Student: A lysine sits on one of this target's loops, beside an otherwise largely hydrophobic site. The target is a DUF2147 domain-containing protein from Flavobacterium: MNAKKIIISLGAVALMSFQTAAYDPNTLIGNWKGEGEPGISVEFYLAADGAYYGKLNDKTDKNYGKIVFKKIIYNPKEKNFSGTLIPADKDITLSVTVSFENNSRIKVIAKKFLITRVVYFSKTK

The starting binder is a nanobody, numbered sequentially along its chain: QVQLVESGGGLVQAGGSLRLSCAASGFTIRNYLPAWYRQAPGKEREWVAAISSDGRSTRYADSVKGRFTISRDNAKNTVYLQMNSLKPEDTAVYYCNVIDDSNIFALEDYWGQGTQVTVSA

The predicted pose of the binder on its target:
């Protein structure tokens, strides 16, 4: 009896602590650099429509300033973001999921039919 | 130097079959994700079929499921579209497309010139 009660109490405390440590979705706002070669630089911002958008943010990139993440919306239940990736200068739309690994690292999963790519970004200053 | 050439189009009666080929040159098609598209006169280009790089997964538009089969032959550097039970509404120019998805933020793709398929009633 008491052992089951203690386990339930510890489980409840652990769940409450985990949930209160959830990442603020506005942590996405700012500059991020892809961890691959060549690293892609993206700036995320929150637009007036309540969605996040990401633009290419390397002035040496021919695609500088193009918005490639569109209508990125936070899902509180899933604790991630979902929306659209439109590669620069292409008529191709991928679905995208963004999740925090920590406050300075995100995981981006992009999908279209048989394309599945996972890309990590690190926050920059 | 990268080139995709479609062939195998033509005139066929409804209920008939055609096999389209897409031959790649200047690159190895194994490293790319091939797809077929089509465009009927006055309509937007629409996706038809796609096959994974390992050939184990395929996807089809609802309008062609059960009638069309995409395949690849990496030894011949070629992608195929087998079209069975053809209907007049399948009349279109068919395009081969391949995608290099190594950078999903600035995808590179290549298109063939297209091959005409005409299905008579």
């Amino acid at each position: 009896m008491n052992a089951k009660k203690i386990i339930i109490s510890l489980g409840a405390v652990a769940l409450m602590s985990f949930q209160t440590a959830a990442y603020d979705p506005n942590t996405l706002i700012g500059n991020w650099k892809g961890e691959g070669e060549p690293g892609i630089s993206v700036e995320f911002y929150l637009a007036a429509d309540g969605a996040y958008y990401g633009k290419l943010n390397d002035k040496t990139d021919k695609n500088y300033g193009k918005i490639v993440f569109k209508k990125i919306i936070y899902n509180p239940k899933e604790k991630n973001f979902s929306g659209t990736l439109i590669p620069a200068d292409k008529d191709i739309t991928l679905s995208v999921t963004v999740s925090f690994e920590n406050n300075s690292r995100i995981k981006v999963i992009a999908k279209k039919f048989l394309i599945t790519r996972v890309v990590y970004f690190s926050k920059t200053k | 130097q990268v080139q995709l050439v479609e062939s195998g189009g033509g005139l066929v009666q409804a209920g008939g079959s055609l096999r389209l080929s897409c031959a790649a040159s200047g690159f190895t098609i194994r490293n790319y994700l091939p797809a077929w598209y089509r465009q009927a006169p006055g309509k937007e280009r629409e996706w038809v079929a796609a096959i994974s790089s390992d050939g184990r997964s395929t996807r089809y538009a609802d309008s062609v499921k059960g009638r069309f089969t995409i395949s690849r032959d990496n030894a011949k550097n070629t992608v195929y579209l087998q079209m069975n039970s053809l209907k007049p509404e399948d009349t279109a120019v068919y395009y081969c497309n391949v995608i290099d998805d190594s950078n999903i933020f600035a995808l590179e793709d290549y298109w063939g010139q297209g091959t005409q398929v005409t299905v008579s009633a």

Tutor: That lysine is target Lys90. Every structure and outcome here is a computed prediction, with nothing measured. Each mutant is built on the best design so far, the reference, and compared with it.

Student: What about Ser102→Glu with Asp109→Asn in CDR3? Ser102 grazes target Arg117, and Asp109 forms a salt bridge with target Lys90.

Tutor: Computed binding goes down. The complex cannot be modelled reliably, and either mutation could be responsible.

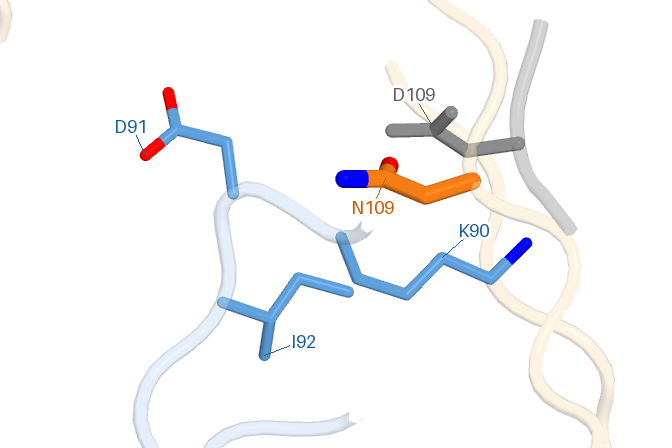
Asp109→Asn near target Lys90, Asp91 and Ile92, with the old side chain gray, the new one orange and target residues blue. Throughout, dashed lines are the polar contacts of just the one model drawn; a bond that most other predictions lack is treated as absent in the text.

Student: And Ser52→Trp in CDR2 with Ala106→Tyr in CDR3? Ser52 lies against target Leu114, while Ala106 only brushes target Asn63, Pro87 and Ala88.

Tutor: The pair is predicted to boost binding and becomes the reference. Trp52 packs against Leu114. Tyr106 meets target Ile40, Ala88 and Asp89 and hydrogen-bonds to target Asp61 and Asn63. Both rings probably fill unused space, though this mutant cannot divide the credit.

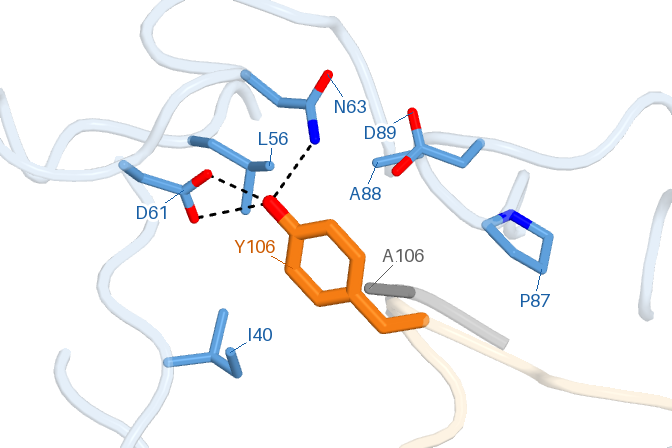
Ala106→Tyr among target Ile40, Asp61, Asn63, Ala88 and Asp89.

Student: Suppose we combine Arg59→Ser and Leu107→Val. Arg59 in CDR2 now has no lasting contact, and Leu107 in CDR3 rests on target Pro87 and Ile92.

Tutor: Predicted binding is sharply reduced, with no trustworthy placement of the nanobody. Valine may be too short to reach that patch, but losing the arginine could also matter.

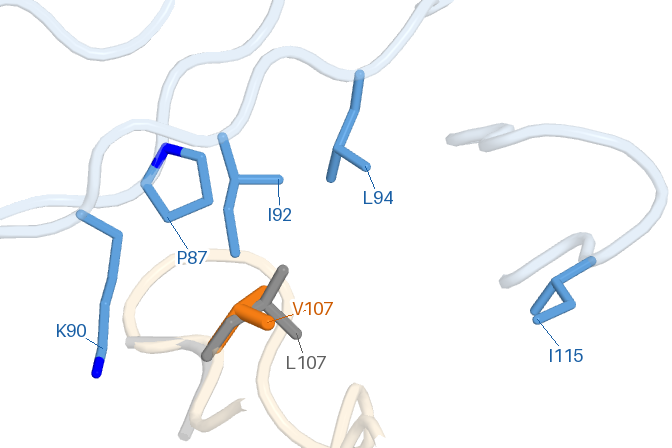
Leu107→Val near target Pro87 and Ile92.

Student: How does Leu33→Ser with Asp101→Gln fare? Leu33 in CDR1 touches target Leu114. Asp101 in CDR3 lies against target Ile115 and has a backbone hydrogen bond with target Arg117.

Tutor: The calculation disfavors it and leaves the binding geometry uncertain. It removes both a hydrophobic contact and an acid near an arginine, and either loss might hurt.

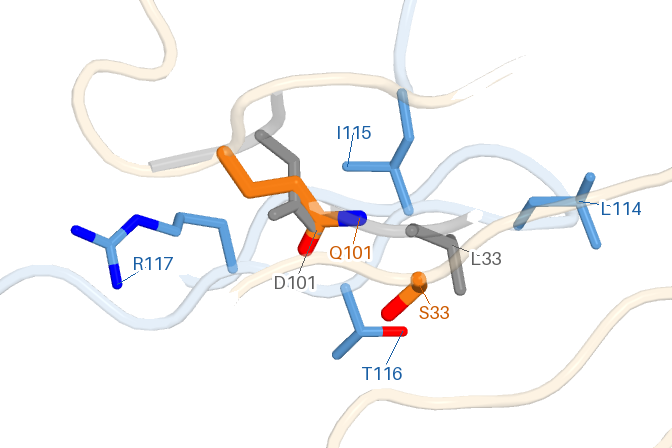
Asp101→Gln and Leu33→Ser near target Leu114, Ile115 and Arg117.

Student: What of Asn103→Gly? This CDR3 asparagine just skims target Pro38 and Ile40.

Tutor: Computed binding falls steeply, and no dependable complex emerges. Such light contacts hardly explain that. Perhaps glycine makes the loop too flexible to hold its neighbors in place.

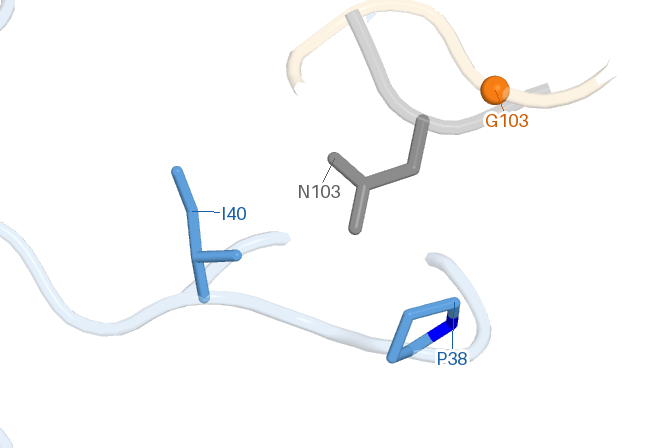
Asn103→Gly beside target Pro38 and Ile40.

Student: Consider Leu33→Arg with Asp109→Gly. Leu33 contacts target Leu114, and Asp109 pairs with target Lys90.

Tutor: This is strongly disfavored by the calculation, and the interface cannot be read with confidence. A charge beside Leu114 or a looser CDR3 could be the cause.

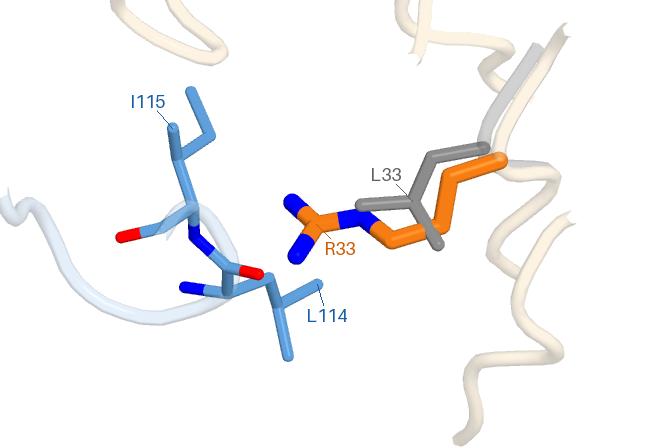
Leu33→Arg near target Leu114 and Ile115, with the mutant overlaid on the reference's pose.

Student: Pro34 in CDR1 has no consistent contact with the target. What does Pro34→Thr do?

Tutor: Predicted binding is improved, so threonine is carried forward. It makes no regular contact either, but binder Asp101 and Glu108 gain salt bridges to target Arg117 and Lys90, respectively, while binder Ile104 loses touch with target Leu85. Replacing a rigid proline may let the loops settle differently.

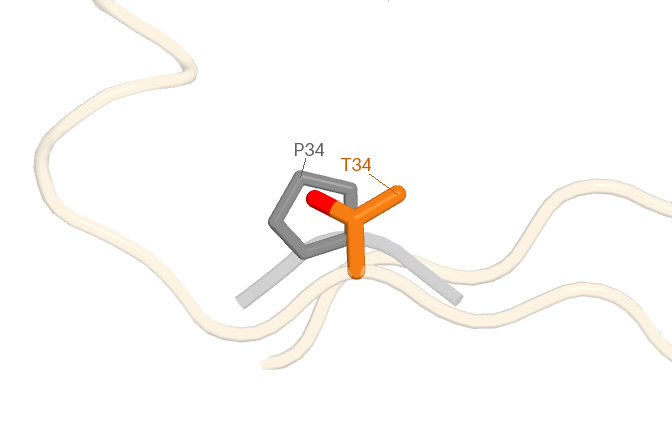
Pro34→Thr, with no target residue close enough to draw.

Student: And Leu33→Glu, where the leucine leans on target Leu114?

Tutor: That is predicted to diminish binding. Glu33 hardly reaches Leu114, and the salt bridge from binder Glu108 disappears. A carboxylate is probably a poor partner for this nonpolar surface.

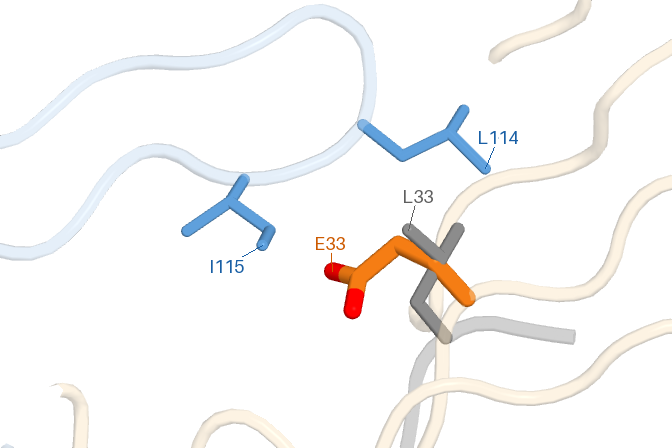
Leu33→Glu beside target Leu114 and Ile115.

Student: How about Leu107→Phe? The leucine currently sits against target Pro87.

Tutor: Computed binding goes down, even though the ring keeps Pro87 and also reaches target Ile92 and Ile115. The contacts don't explain the decline, and touching more residues need not mean fitting better.

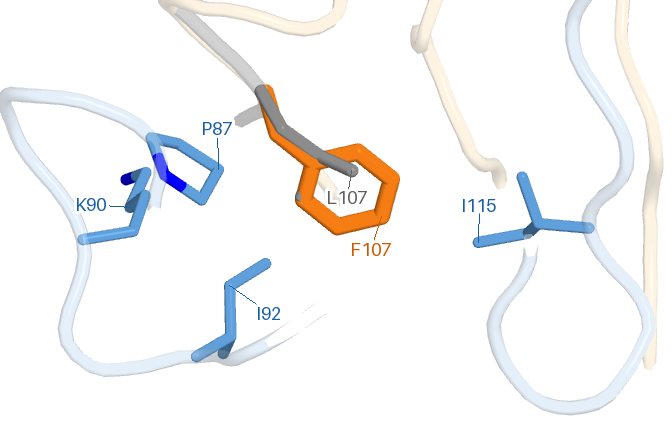
Leu107→Phe near target Pro87, Ile92 and Ile115.

Student: Ala50 in CDR2 packs against target Leu114. What happens with Ala50→Ile?

Tutor: Predicted binding is greatly reduced, and the nanobody finds no convincing position. There may be little room for a branched side chain where Leu114 nestles among binder Leu33, Trp47 and Trp52.

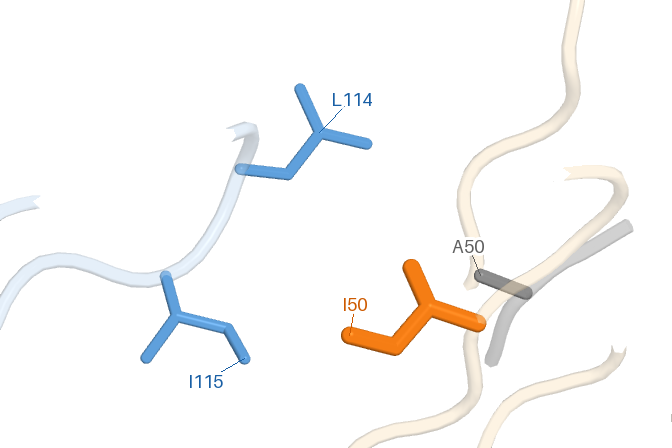
Ala50→Ile near target Leu114 and Ile115.

Student: And Ile99→Asn in CDR3, where the isoleucine meets target Ile115?

Tutor: The calculation disfavors it. Asn99 still touches Ile115, but an amide gains little from a hydrocarbon neighbor and is costly to pull out of water, which likely explains the loss.

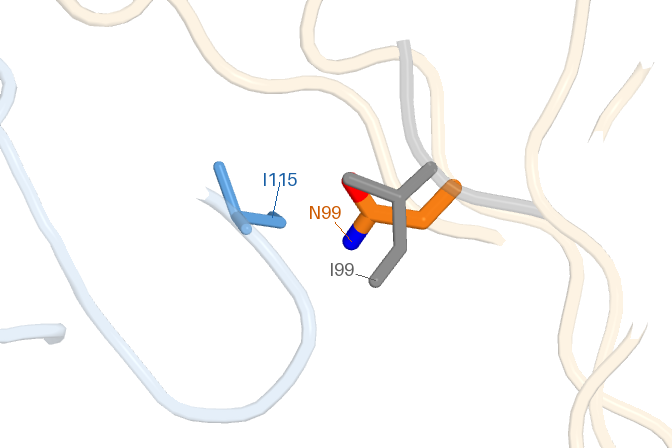
Ile99→Asn beside target Ile115.

Student: What about Asp109→Phe? In the current reference, the aspartate no longer holds a steady contact.

Tutor: Computed binding goes up, and this is the new reference. Phe109 lies against target Lys90 and Ile92, and binder Leu107 regains a backbone hydrogen bond with Lys90. Lysine has a long hydrocarbon stem beneath its charge, which, together with Ile92, plausibly makes a good seat for a ring.

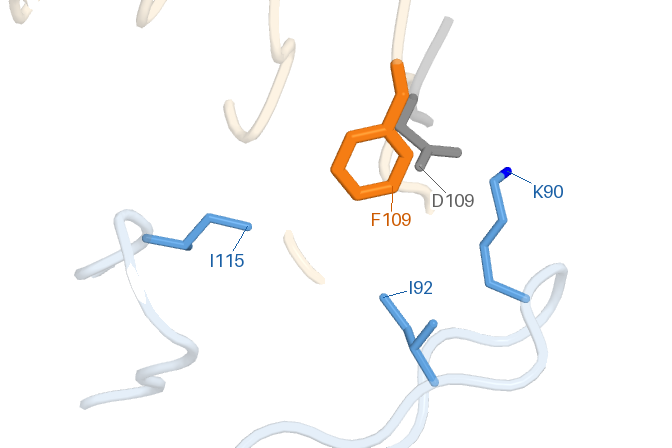
Asp109→Phe near target Lys90, Ile92 and Ile115.

Student: Take Tyr106→Asn. The tyrosine covers target Ile40, Ala88 and Asp89 and hydrogen-bonds to target Asp61 and Asn63.

Tutor: It is predicted to diminish binding severely. Asn106 only grazes target Pro87, Ala88 and Lys90. Asparagine can form hydrogen bonds, but it seems too short to reach tyrosine's partners and has no ring to pack along the way.

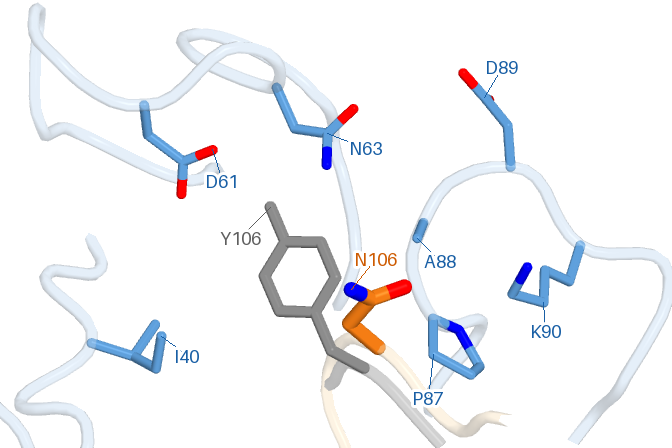
Tyr106→Asn among target Ile40, Asp61, Asn63, Pro87, Ala88, Asp89 and Lys90.

Student: What if Leu33→Glu is paired with Phe105→Leu? Leu33 touches target Leu114. Phe105 in CDR3 sits among target Ile40, Val68, Phe69, Leu85 and Phe121, with a backbone-to-backbone hydrogen bond to target Ala88.

Tutor: Predicted binding drops a long way. Glu33 merely brushes target Leu114 and Thr116, and Leu105 loses Phe69 and Phe121. Packing thins in separate parts of the site, so both mutations may contribute.

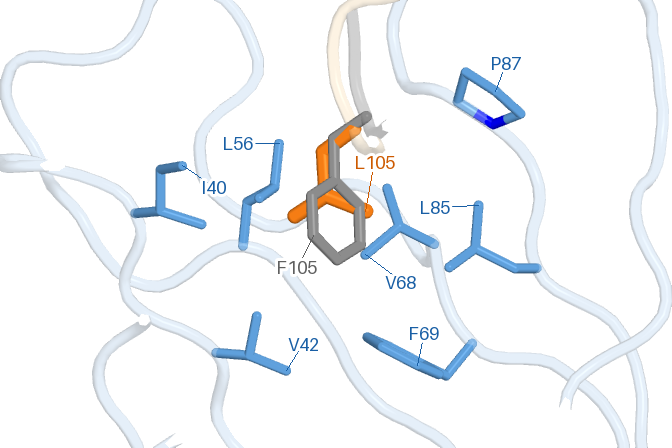
Phe105→Leu among target Ile40, Val68, Phe69 and Leu85.

Student: And Phe105→Leu alone, starting from those same contacts?

Tutor: Predicted binding is reduced, though less than with the pair. Leucine keeps Ile40, Val68, Leu85 and the backbone bond, but again misses both target phenylalanines. This pocket appears to need the reach of an aromatic ring.

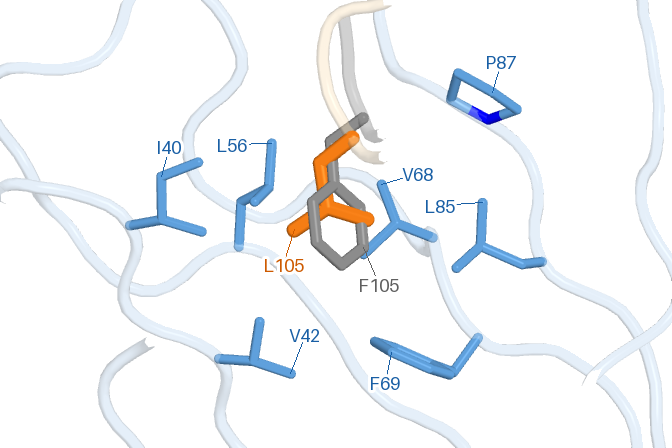
Phe105→Leu as a single mutation, near target Ile40, Val68, Phe69 and Leu85.

Student: Tyr32 in CDR1 makes no persistent contact with the target. How does Tyr32→Lys do?

Tutor: It is favored by the calculation and joins the reference. Lys32 also has no stable partner on the target, so the contacts offer no explanation.

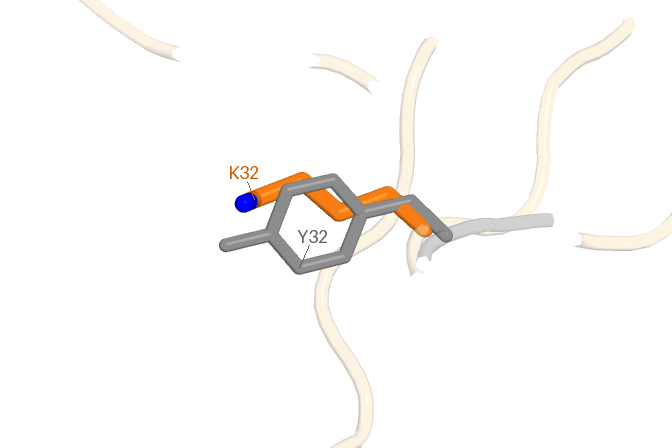
Tyr32→Lys, with no target residue near enough to show.

Student: What of Tyr106→Leu with Leu107→Gln? Tyr106 still packs against target Ile40, Ala88 and Asp89 and bonds to target Asp61 and Asn63. Leu107 touches target Pro87 and has its backbone bond with target Lys90.

Tutor: Computed binding goes far down, leaving no credible arrangement to inspect. Leucine lacks tyrosine's hydroxyl, and glutamine brings a polar group to a nonpolar patch. Either could be costly.

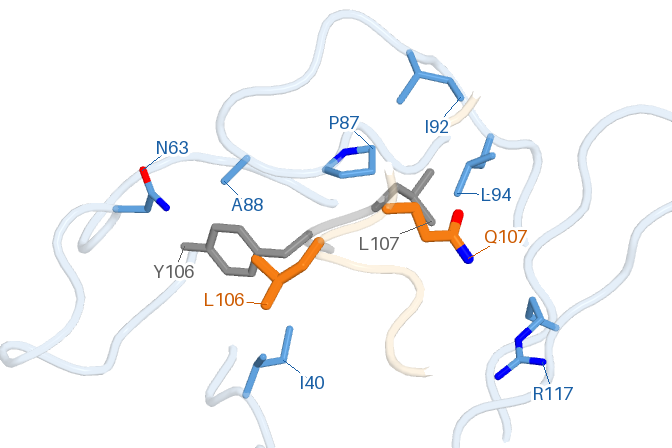
Tyr106→Leu and Leu107→Gln near target Ile40, Asn63, Pro87, Ala88 and Ile92.

Student: And Ala50→Leu, with the alanine still against target Leu114?

Tutor: The calculation strongly disfavors it. Leu50 touches Leu114, but binder Leu33 and Trp52 no longer do. Given the isoleucine result, extra bulk here probably pushes Leu114 out of its cradle.

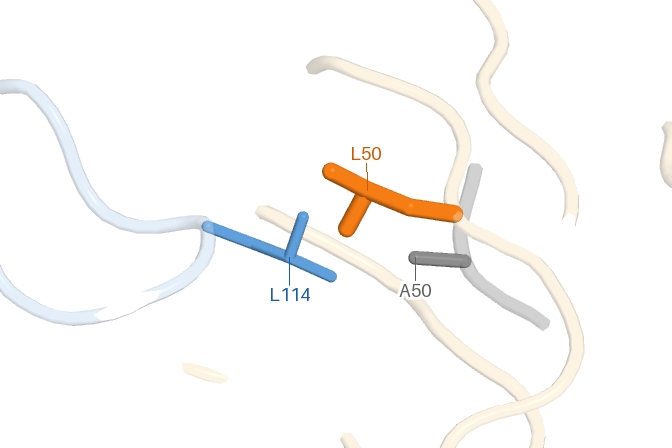
Ala50→Leu beside target Leu114.

Student: Which design comes out best overall?

Tutor: The one carrying Tyr32→Lys, Pro34→Thr, Ser52→Trp, Ala106→Tyr and Asp109→Phe. Its predicted binding is far better than the start's, and its interface is modelled with confidence: QVQLVESGGGLVQAGGSLRLSCAASGFTIRNKLTAWYRQAPGKEREWVAAIWSDGRSTRYADSVKGRFTISRDNAKNTVYLQMNSLKPEDTAVYYCNVIDDSNIFYLEFYWGQGTQVTVSA

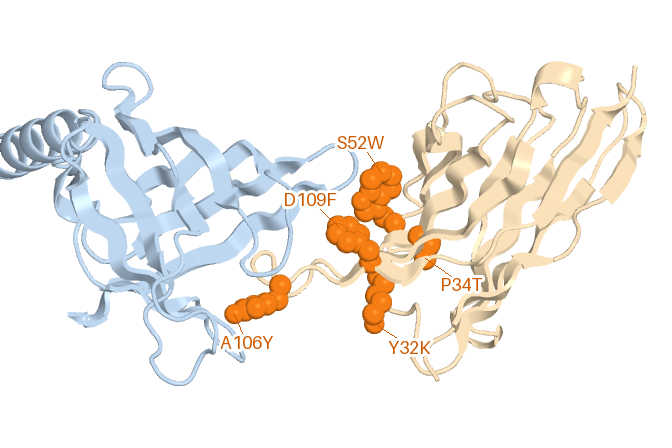
The final complex, with the target pale blue, the binder pale orange and the side chains that differ from the start as orange spheres.

Student: So what does this target want from a binder?

Tutor: The predictions favor a CDR3 led by aromatic rings. Phe105 fills the pocket reaching to target Phe69 and Phe121, Tyr106 extends its hydroxyl to target Asp61 and Asn63, and Phe109 covers target Lys90 and Ile92. Around them, binder Ile104 packs against target Leu85 and Leu94, Leu107 against target Pro87, and Ile99 against target Ile115, while Asp101 pairs with target Arg117.

They also favor a hydrophobic cradle for target Leu114, made of binder Leu33, Trp47, Trp52 and a small Ala50, although Trp52's own contribution is never isolated. Binder Lys32 and Thr34 seem to help indirectly.

On the binder, the calculations argue against bulk at 50, an acid at 33, an amide at 99, glycine at 103, phenylalanine at 107, and trading the rings at 105 or 106 for smaller side chains.